# Side-chain changes in a minibinder against a Massilia SnoaL-like domain-containing protein

The starting design was a helical minibinder of 63 residues, modelled against strands and loops of a SnoaL-like domain-containing protein from Massilia.

Target sequence: MVYTHCLIDNKIRRTRIVVTTSTASKQIEVEVLDAFEALVEASKALDADRYFAYFDKEKFTGLSADGKAWQSIKNLEDVIGPGFAAVDKIVSLEFYNVKVTVINQATAILVNEFKQTILLKDKSLVKQAGGGTQVWSRCEDAWKLVSISASDASERGDVVF

Starting design: SNSSGDPNKATPEEIARAMDEPEGRRELIAKIRRILANNPGLSEVSREILQDLLAFLEEMDAQ

Predicted starting complex, target first:
């Protein structure tokens, strides 16, 4: 019965299988959000190798929160490696106002805001806040981060460590 | 030296002990709750840091 409808009427198949561009875009949105969440978990684990597995290392460019261009993945590695090494624990890391905009089947933009509190190895506590724009590109069966533009909205606290 | 005894601040020694020992952890939890309750004039950033640390310690203590 169902096979007969699919074989007889391309319109019925189009209606059932014609996943609207909004449905296909929703699948891409979910895939990019899943990749983003995995990247966040790698950050929480302070695992630089796992973190960089989500990047397209040949295409990566970016902009640091203080306005310096990252011309390649090397520039980001020079920040992330020492940054992860300085942290004792991630006390809190929250992302909010996360939105994915699907550009096409191979490209999506993710914007976010975040707040985090980190315990440094010197036992100081630092609150950081900011946001970013991320460009994700599909490489075969995996979404890879090809660009980050970061921003800083941090304010200094009065808690003495 | 003058800030080391401040009842309204978490010291590095208190934080380190809270990370390593359940008793130190519970003491710091109680101190943070007291600071939050008794200091409505804390900056938003300082309040957020203390709230984040409190939640982190409470989750650790619940293990």
């Amino acid at each position: 019965m169902v096979y007969t409808h699919c074989l007889i009427d391309n319109k019925i198949r189009r209606t059932r299988i014609v996943v609207t561009t909004s449905t296909a875009s929703k699948q891409i949105e979910v895939e990019v959000l899943d990749a983003f969440e995995a990247l966040v978990e790698a950050s929480k684990a302070l695992d630089a190798d796992r973190y960089f597995a989500y990047f397209d290392k040949e295409k990566f460019t970016g902009l640091s929160a203080d306005g310096k261009a990252w011309q390649s993945i090397k520039n980001l590695e020079d920040v992330i490696g020492p940054g992860f090494a300085a942290v004792d624990k991630i006390v809190s890391l929250e992302f909010y106002n996360v939105k994915v905009t699907v550009i096409n089947q191979a490209t999506a933009i993710l914007v976010n805001e975040f707040k985090q509190t980190i315990l440094l190895k010197d036992k100081s506590l630092v609150k950081q806040a900011g946001g970013g724009t991320q460009v994700w590109s599909r490489c075969e069966d995996a979404w890879k981060l090809v660009s980050i533009s970061a921003s800083d909205a941090s304010e200094r606290g009065d808690v003495v460590f | 030296s003058n800030s080391s005894g401040d009842p309204n601040k978490a010291t590095p020694e208190e934080i380190a002990r809270a990370m390593d020992e359940p008793e130190g952890r519970r003491e710091l939890i109680a101190k943070i709750r007291r600071i939050l309750a008794n200091n409505p004039g804390l900056s938003e950033v300082s309040r957020e840091i203390l709230q984040d640390l409190l939640a982190f310690l409470e989750e650790m203590d619940a293990q």

Binder helix 3 lay across the strands, where Glu48 and Asp52 formed salt bridges with target Lys115 and Lys127, respectively. Its Ile49 rested against target Leu125 and Lys127, and its Phe56 against Lys89 and Val91. From helix 1, Ile15 and Met19 met target Leu119, while binder Lys9, Pro12, Val45 and Ser46 touched the target's C-terminal tail. Residues numbered 89 or higher belong to the target throughout.

All structures and binding outcomes here were predicted by computation, and none was measured experimentally. Each variant was compared with the template, the best design up to that point.

(1) Changing isoleucine 49 to valine was expected to make little difference, and isoleucine stayed. Both side chains reached from helix 3 to target Leu125 and Lys127, suggesting that the extra methyl group contributed little.

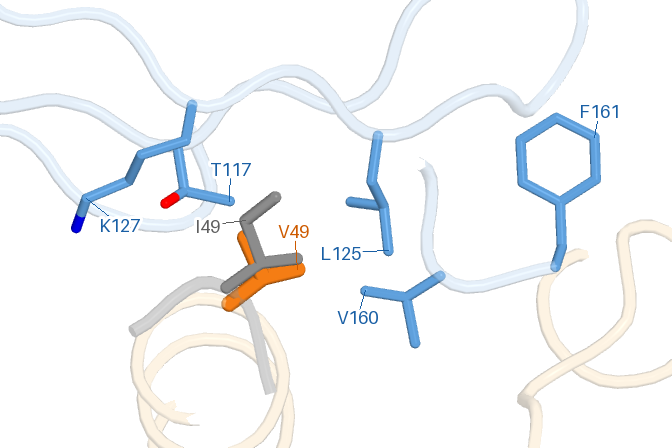
Isoleucine 49 (old side chain, gray) to valine (new, orange), with target residues including Leu125 and Lys127 in blue. Here and below, any dashes link polar atoms that lie close in one sampled model; a bond that most other predictions lack is treated as absent in the text.

(2) Leucine 53 to phenylalanine was expected to help, and this variant became the template. Leucine, on helix 3, had only grazed target Val91 and Leu125, whereas the larger ring settled against both and against Phe161, probably filling a hydrophobic gap. Binder Ala10 and Ile32 also gained contact with Phe161, while Lys9 left Val160.

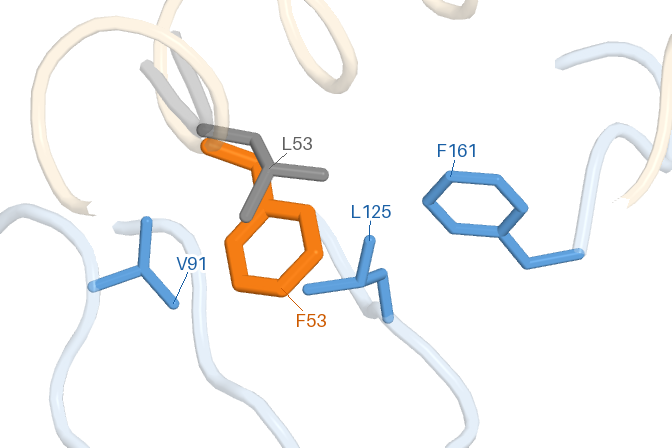
Leucine 53 to phenylalanine, with target Val91, Leu125 and Phe161.

(3) Together, leucine 42 to arginine and phenylalanine 53 to tyrosine were expected to hurt greatly, and neither was kept. Leu42, in a loop, had made no lasting target contact, while Phe53 had occupied a hydrophobic patch. The variant could not be placed reliably. A hydroxyl may suit that patch poorly, but this pairing could not separate the two changes.

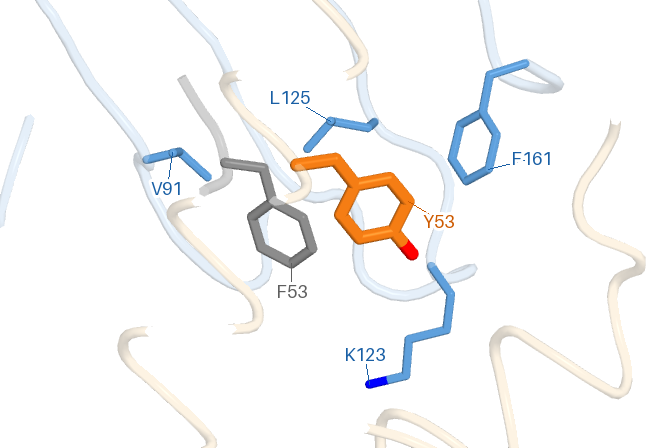
Phenylalanine 53 to tyrosine, with target Val91, Lys123, Leu125 and Phe161.

(4) Alanine 10 to valine was expected to be roughly neutral and was not adopted. Either loop residue leaned on target Phe161. Contacts elsewhere were traded without evident benefit: binder Ile15 gained Leu125, for example, while Ile32 and Leu50 lost Phe161.

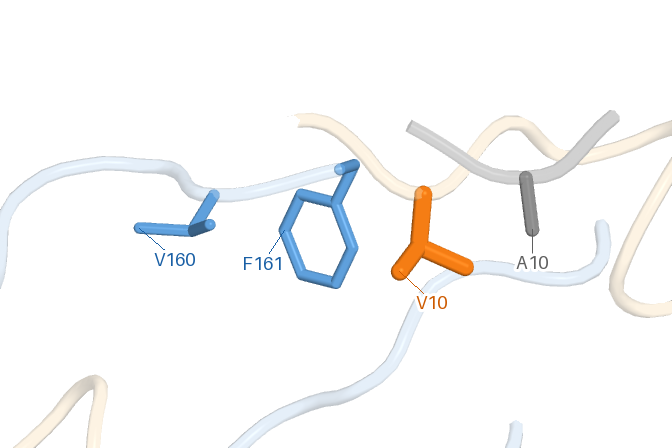
Alanine 10 to valine, with target Val160 and Phe161.

(5) Combining alanine 10 to valine with proline 12 to lysine was expected to help, and both entered the template. Pro12, in helix 1, had touched target Lys123; lysine kept that contact, added Ser124 and formed a salt bridge with Asp122. Position 10 exchanged its Phe161 contact for a backbone hydrogen bond with target Val159. Since valine alone had been neutral, the gain probably came from lysine or from the two acting together.

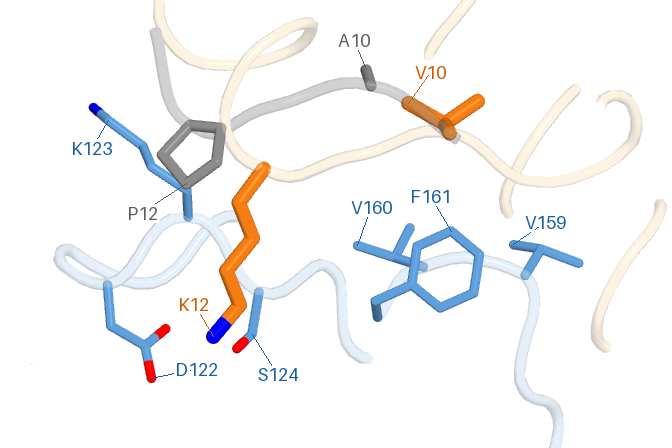
Proline 12 to lysine and alanine 10 to valine, with target Asp122 to Ser124 and Val159 to Phe161.

(6) On its own, phenylalanine 53 to tyrosine was expected to hurt severely, so phenylalanine remained. Its ring had lain against target Val91 and Leu125, and with tyrosine no dependable binding arrangement emerged. Burying a hydroxyl without a partner was the likely cost, and this change could have sufficed to explain variant 3.

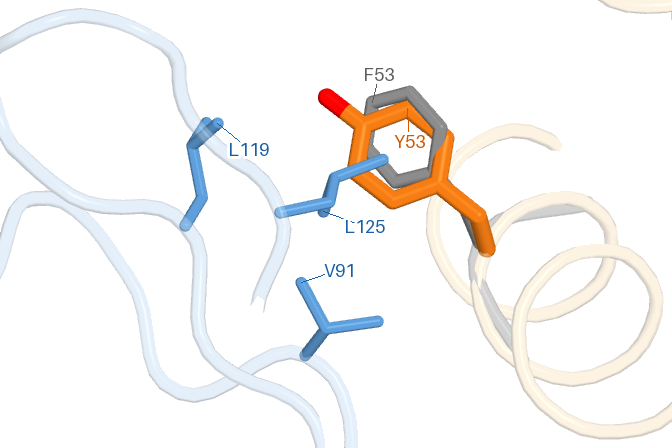
Phenylalanine 53 to tyrosine, overlaid on the template's pose, with target Val91, Leu119 and Leu125.

(7) Glutamate 48 to aspartate with aspartate 52 to asparagine was expected to hurt greatly, and both were discarded. The original acids had paired with target Lys115 and Lys127, and the variant's placement was uncertain. Shortening one and neutralizing the other plausibly weakened both salt bridges, though their shares were unresolved.

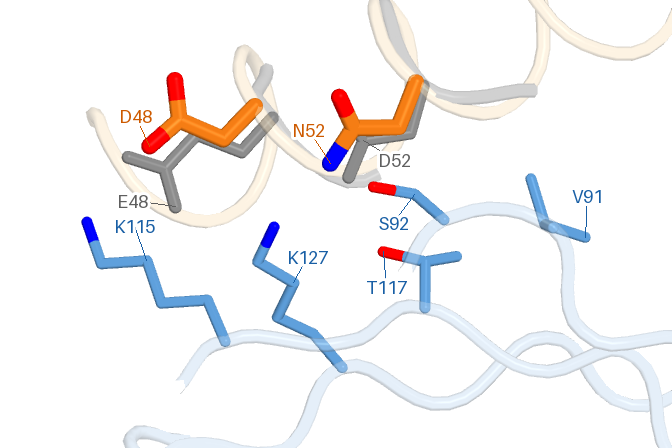
Glutamate 48 to aspartate and aspartate 52 to asparagine, overlaid on the template's pose, with target Ser92, Lys115, Thr117 and Lys127.

(8) Little effect was expected from lysine 9 to arginine, and the template stood. This loop position kept its charge and shifted from target Phe161 to Val160. Binder Val10 lost its backbone bond to Val159 at no apparent net cost.

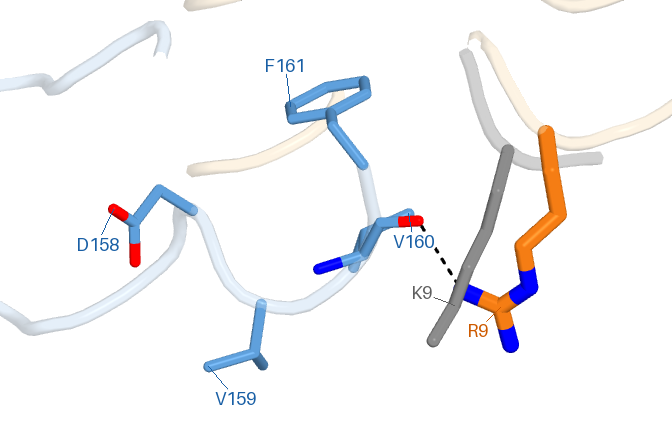
Lysine 9 to arginine, with target Asp158 to Phe161.

(9) Methionine 19 to alanine plus leucine 50 to isoleucine was expected to hurt badly, and neither was retained. Met19 in helix 1 had covered target Lys89 and Leu119, and Leu50 in helix 3 had touched Val159. No reliable complex was predicted. Either the loss of methionine's long nonpolar chain or the new branching near the helix backbone could have been responsible.

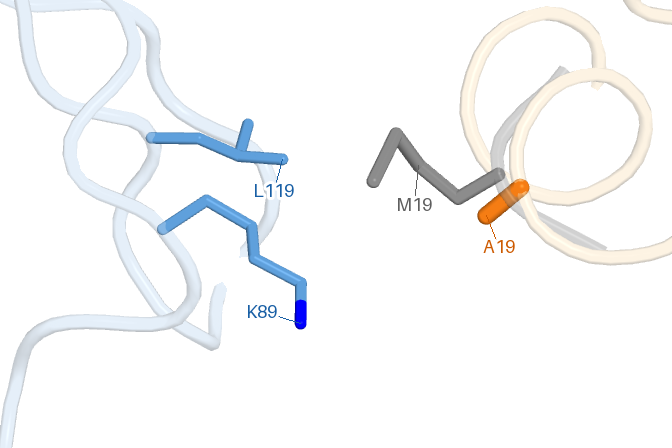
Methionine 19 to alanine, overlaid on the template's pose, with target Lys89 and Leu119.

(10) Serine 46 to asparagine was expected to help and was carried forward. In the template, this helix 3 serine had only touched target Val159. Asparagine added a hydrogen bond to the Asp158 backbone, a link serine had made in the starting design, so the longer side chain may have reached the tail more readily. Binder Lys12 also gained a hydrogen bond to the Asp122 backbone.

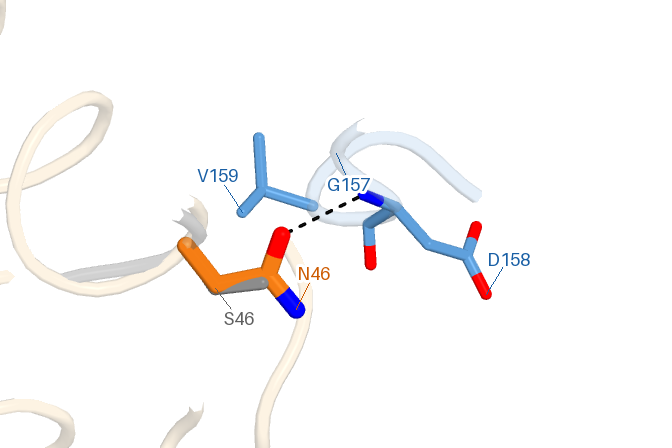
Serine 46 to asparagine, with target Gly157, Asp158 and Val159.

(11) Changing lysine 12 to asparagine was expected to hurt, and lysine was retained. The shorter, neutral residue touched only target Lys123, losing Ser124, Val160 and both polar links to Asp122. New hydrogen bonds from binder Lys9 and Asn46 to Asp158 apparently did not compensate, which supported a role for lysine's reach and charge.

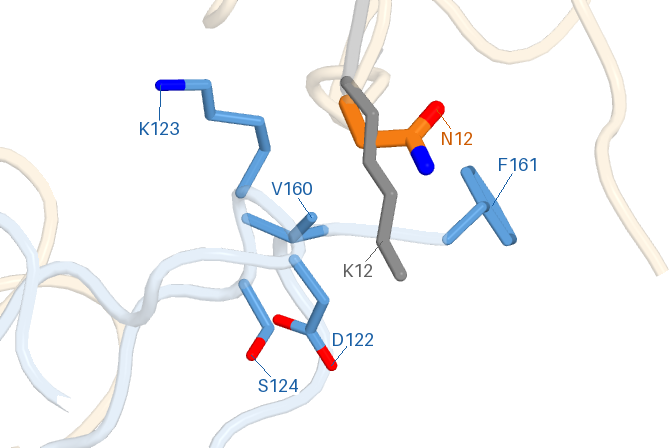
Lysine 12 to asparagine, with target Asp122, Lys123, Ser124 and Val160.

(12) Lysine 12 to leucine, paired with isoleucine 49 to aspartate, was expected to hurt greatly, and the pair was dropped. The binder had no trustworthy position on the target. Leucine could not replace the salt bridge to Asp122, and aspartate put a charge where isoleucine had met nonpolar Leu125 and Val159. Both may have contributed.

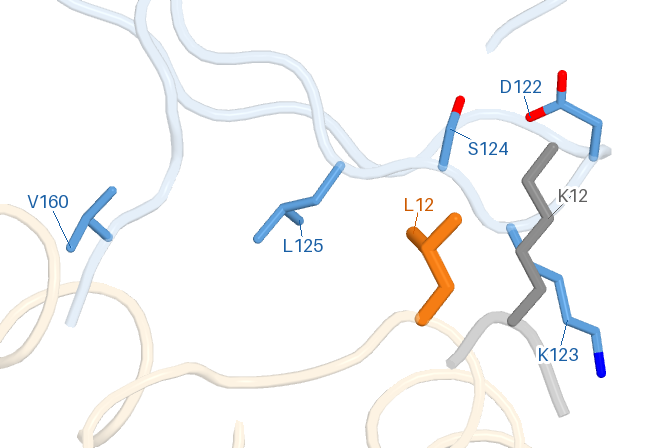
Lysine 12 to leucine, with target Asp122 to Leu125 and Val160.

(13) Glutamate 48 to tyrosine was expected to hurt severely and was rejected. Glutamate had formed salt bridges with both target Lys115 and Lys127, whereas the ring merely lay against them. Binder Asp52 also lost its bridge to Lys127, suggesting that these lysines needed opposite charge more than bulk.

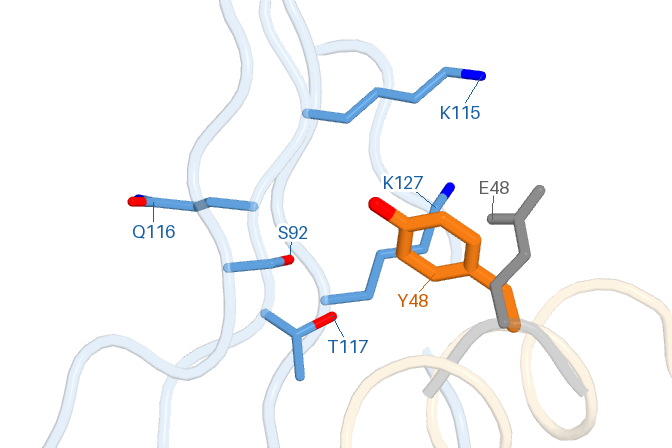
Glutamate 48 to tyrosine, with target Lys115, Thr117 and Lys127.

(14) Threonine 11 to alanine with lysine 31 to arginine was expected neither to help nor to hurt, leaving the template unchanged. Loop position 11 still touched target Phe161, so its hydroxyl seemed dispensable. Position 31, on helix 2, had no persistent target contact with either residue.

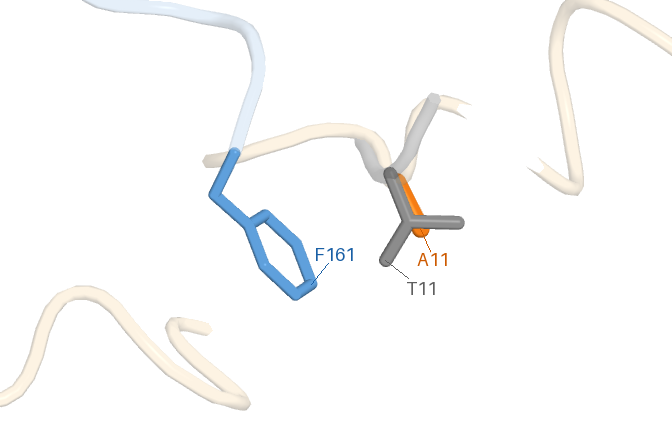
Threonine 11 to alanine, with target Phe161.

(15) Aspartate 52 to serine was expected to hurt, and aspartate stayed. Serine still touched target Thr117 but lost the hydrogen bonds to Ser92 and Thr117 and the salt bridge to Lys127. Binder Glu48 also lost its bridge to Lys115, as though the two acids belonged to one polar network.

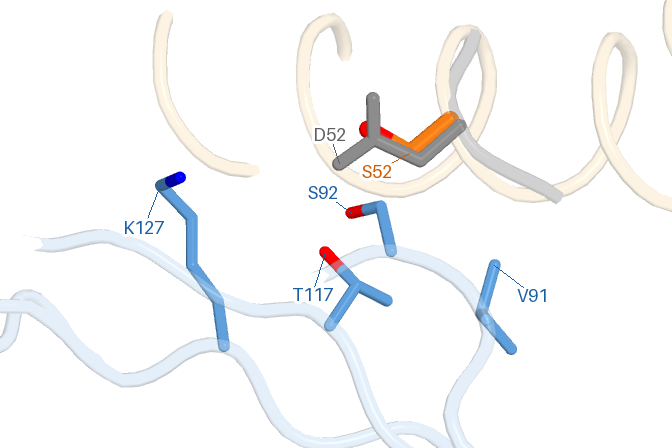
Aspartate 52 to serine, with target Val91, Ser92, Thr117 and Lys127.

(16) Alone, lysine 31 to arginine was expected to leave binding much the same, and it was not kept. Neither side chain steadily engaged the target, and a few shifted contacts elsewhere had no evident net effect.

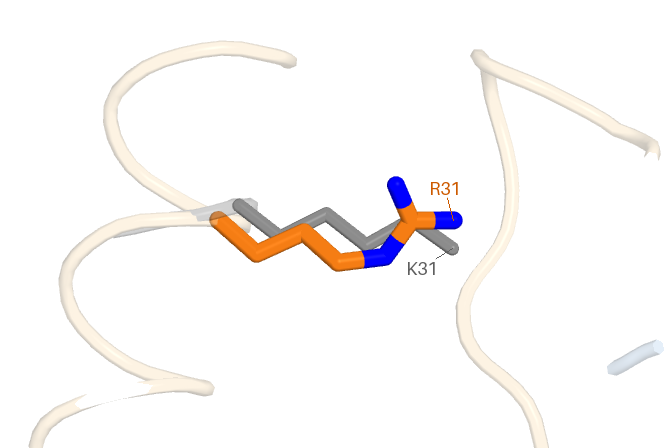
Lysine 31 to arginine, with no target residue near enough to draw.

(17) Glutamate 48 to aspartate together with isoleucine 49 to methionine was expected to hurt, and neither was adopted. Methionine kept isoleucine's contacts and added target Val126 and Gly157, but the shorter acid lost both salt bridges and scarcely reached Lys127. That loss was the likelier cause, although neither change was tested alone.

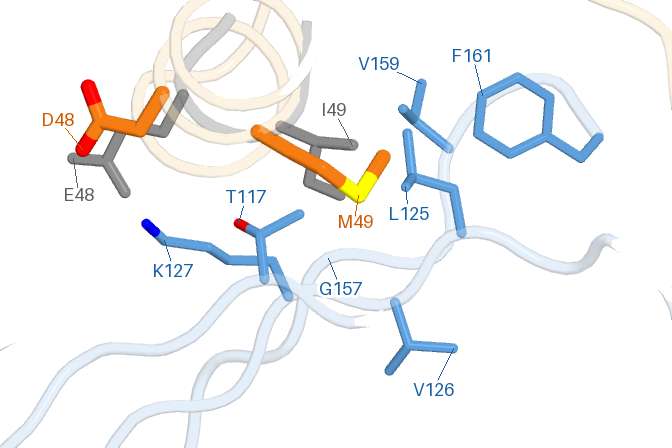
Glutamate 48 to aspartate and isoleucine 49 to methionine, with target Leu125, Val126, Lys127, Gly157 and Val159.

(18) No appreciable difference was expected from asparagine 46 to aspartate, so asparagine remained. Aspartate preserved the hydrogen bond to the target Asp158 backbone and the Val159 contact, suggesting that length and hydrogen bonding mattered more here than charge.

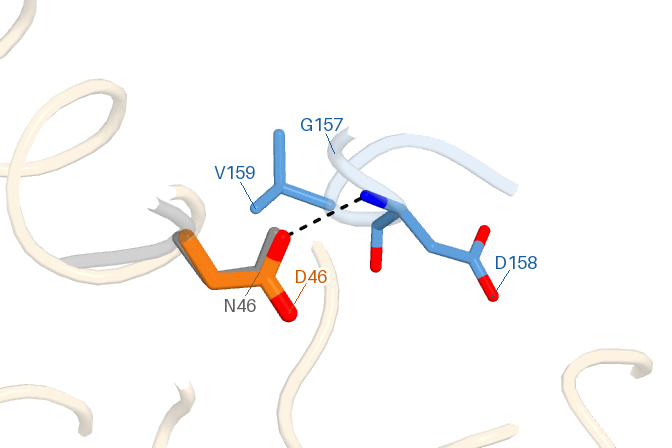
Asparagine 46 to aspartate, with target Gly157, Asp158 and Val159.

The best design was variant 10, which carried Val10, Lys12, Asn46 and Phe53. It was predicted to bind far better than the starting design, with a confidently modelled interface.

Final design: SNSSGDPNKVTKEEIARAMDEPEGRRELIAKIRRILANNPGLSEVNREILQDFLAFLEEMDAQ

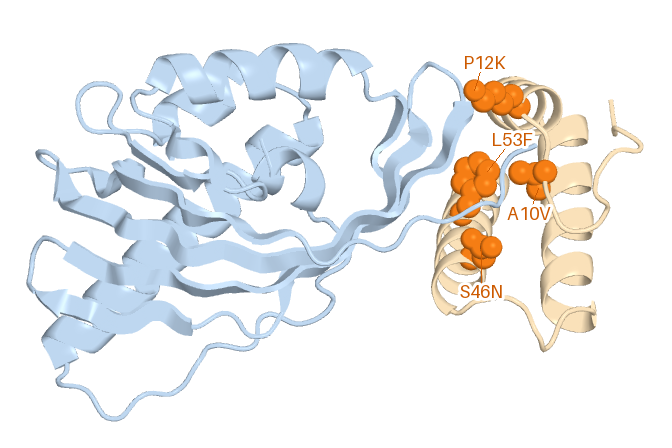
The final complex, with the target pale blue, the binder pale orange and side chains that differ from the start as orange spheres.

For this target, the predictions favored a helix that set nonpolar side chains beside a pair of acids. Phe53 suited target Val91 and Leu125, and either isoleucine or valine served at position 49. Glu48 and Asp52 supplied the negative charge and reach for target Lys115 and Lys127. At the edges, the predictions favored Lys12 opposite target Asp122, accompanied by Val10, and asparagine or aspartate at 46 for the Asp158 backbone. The changes tried at 9, 11 and 31 mattered little.

The predictions argued against tyrosine at 48 or 53, serine at 52 and asparagine at 12. Shortening Glu48, trimming Met19 and placing a charge at 49 also looked unfavorable, although that evidence came only from paired changes.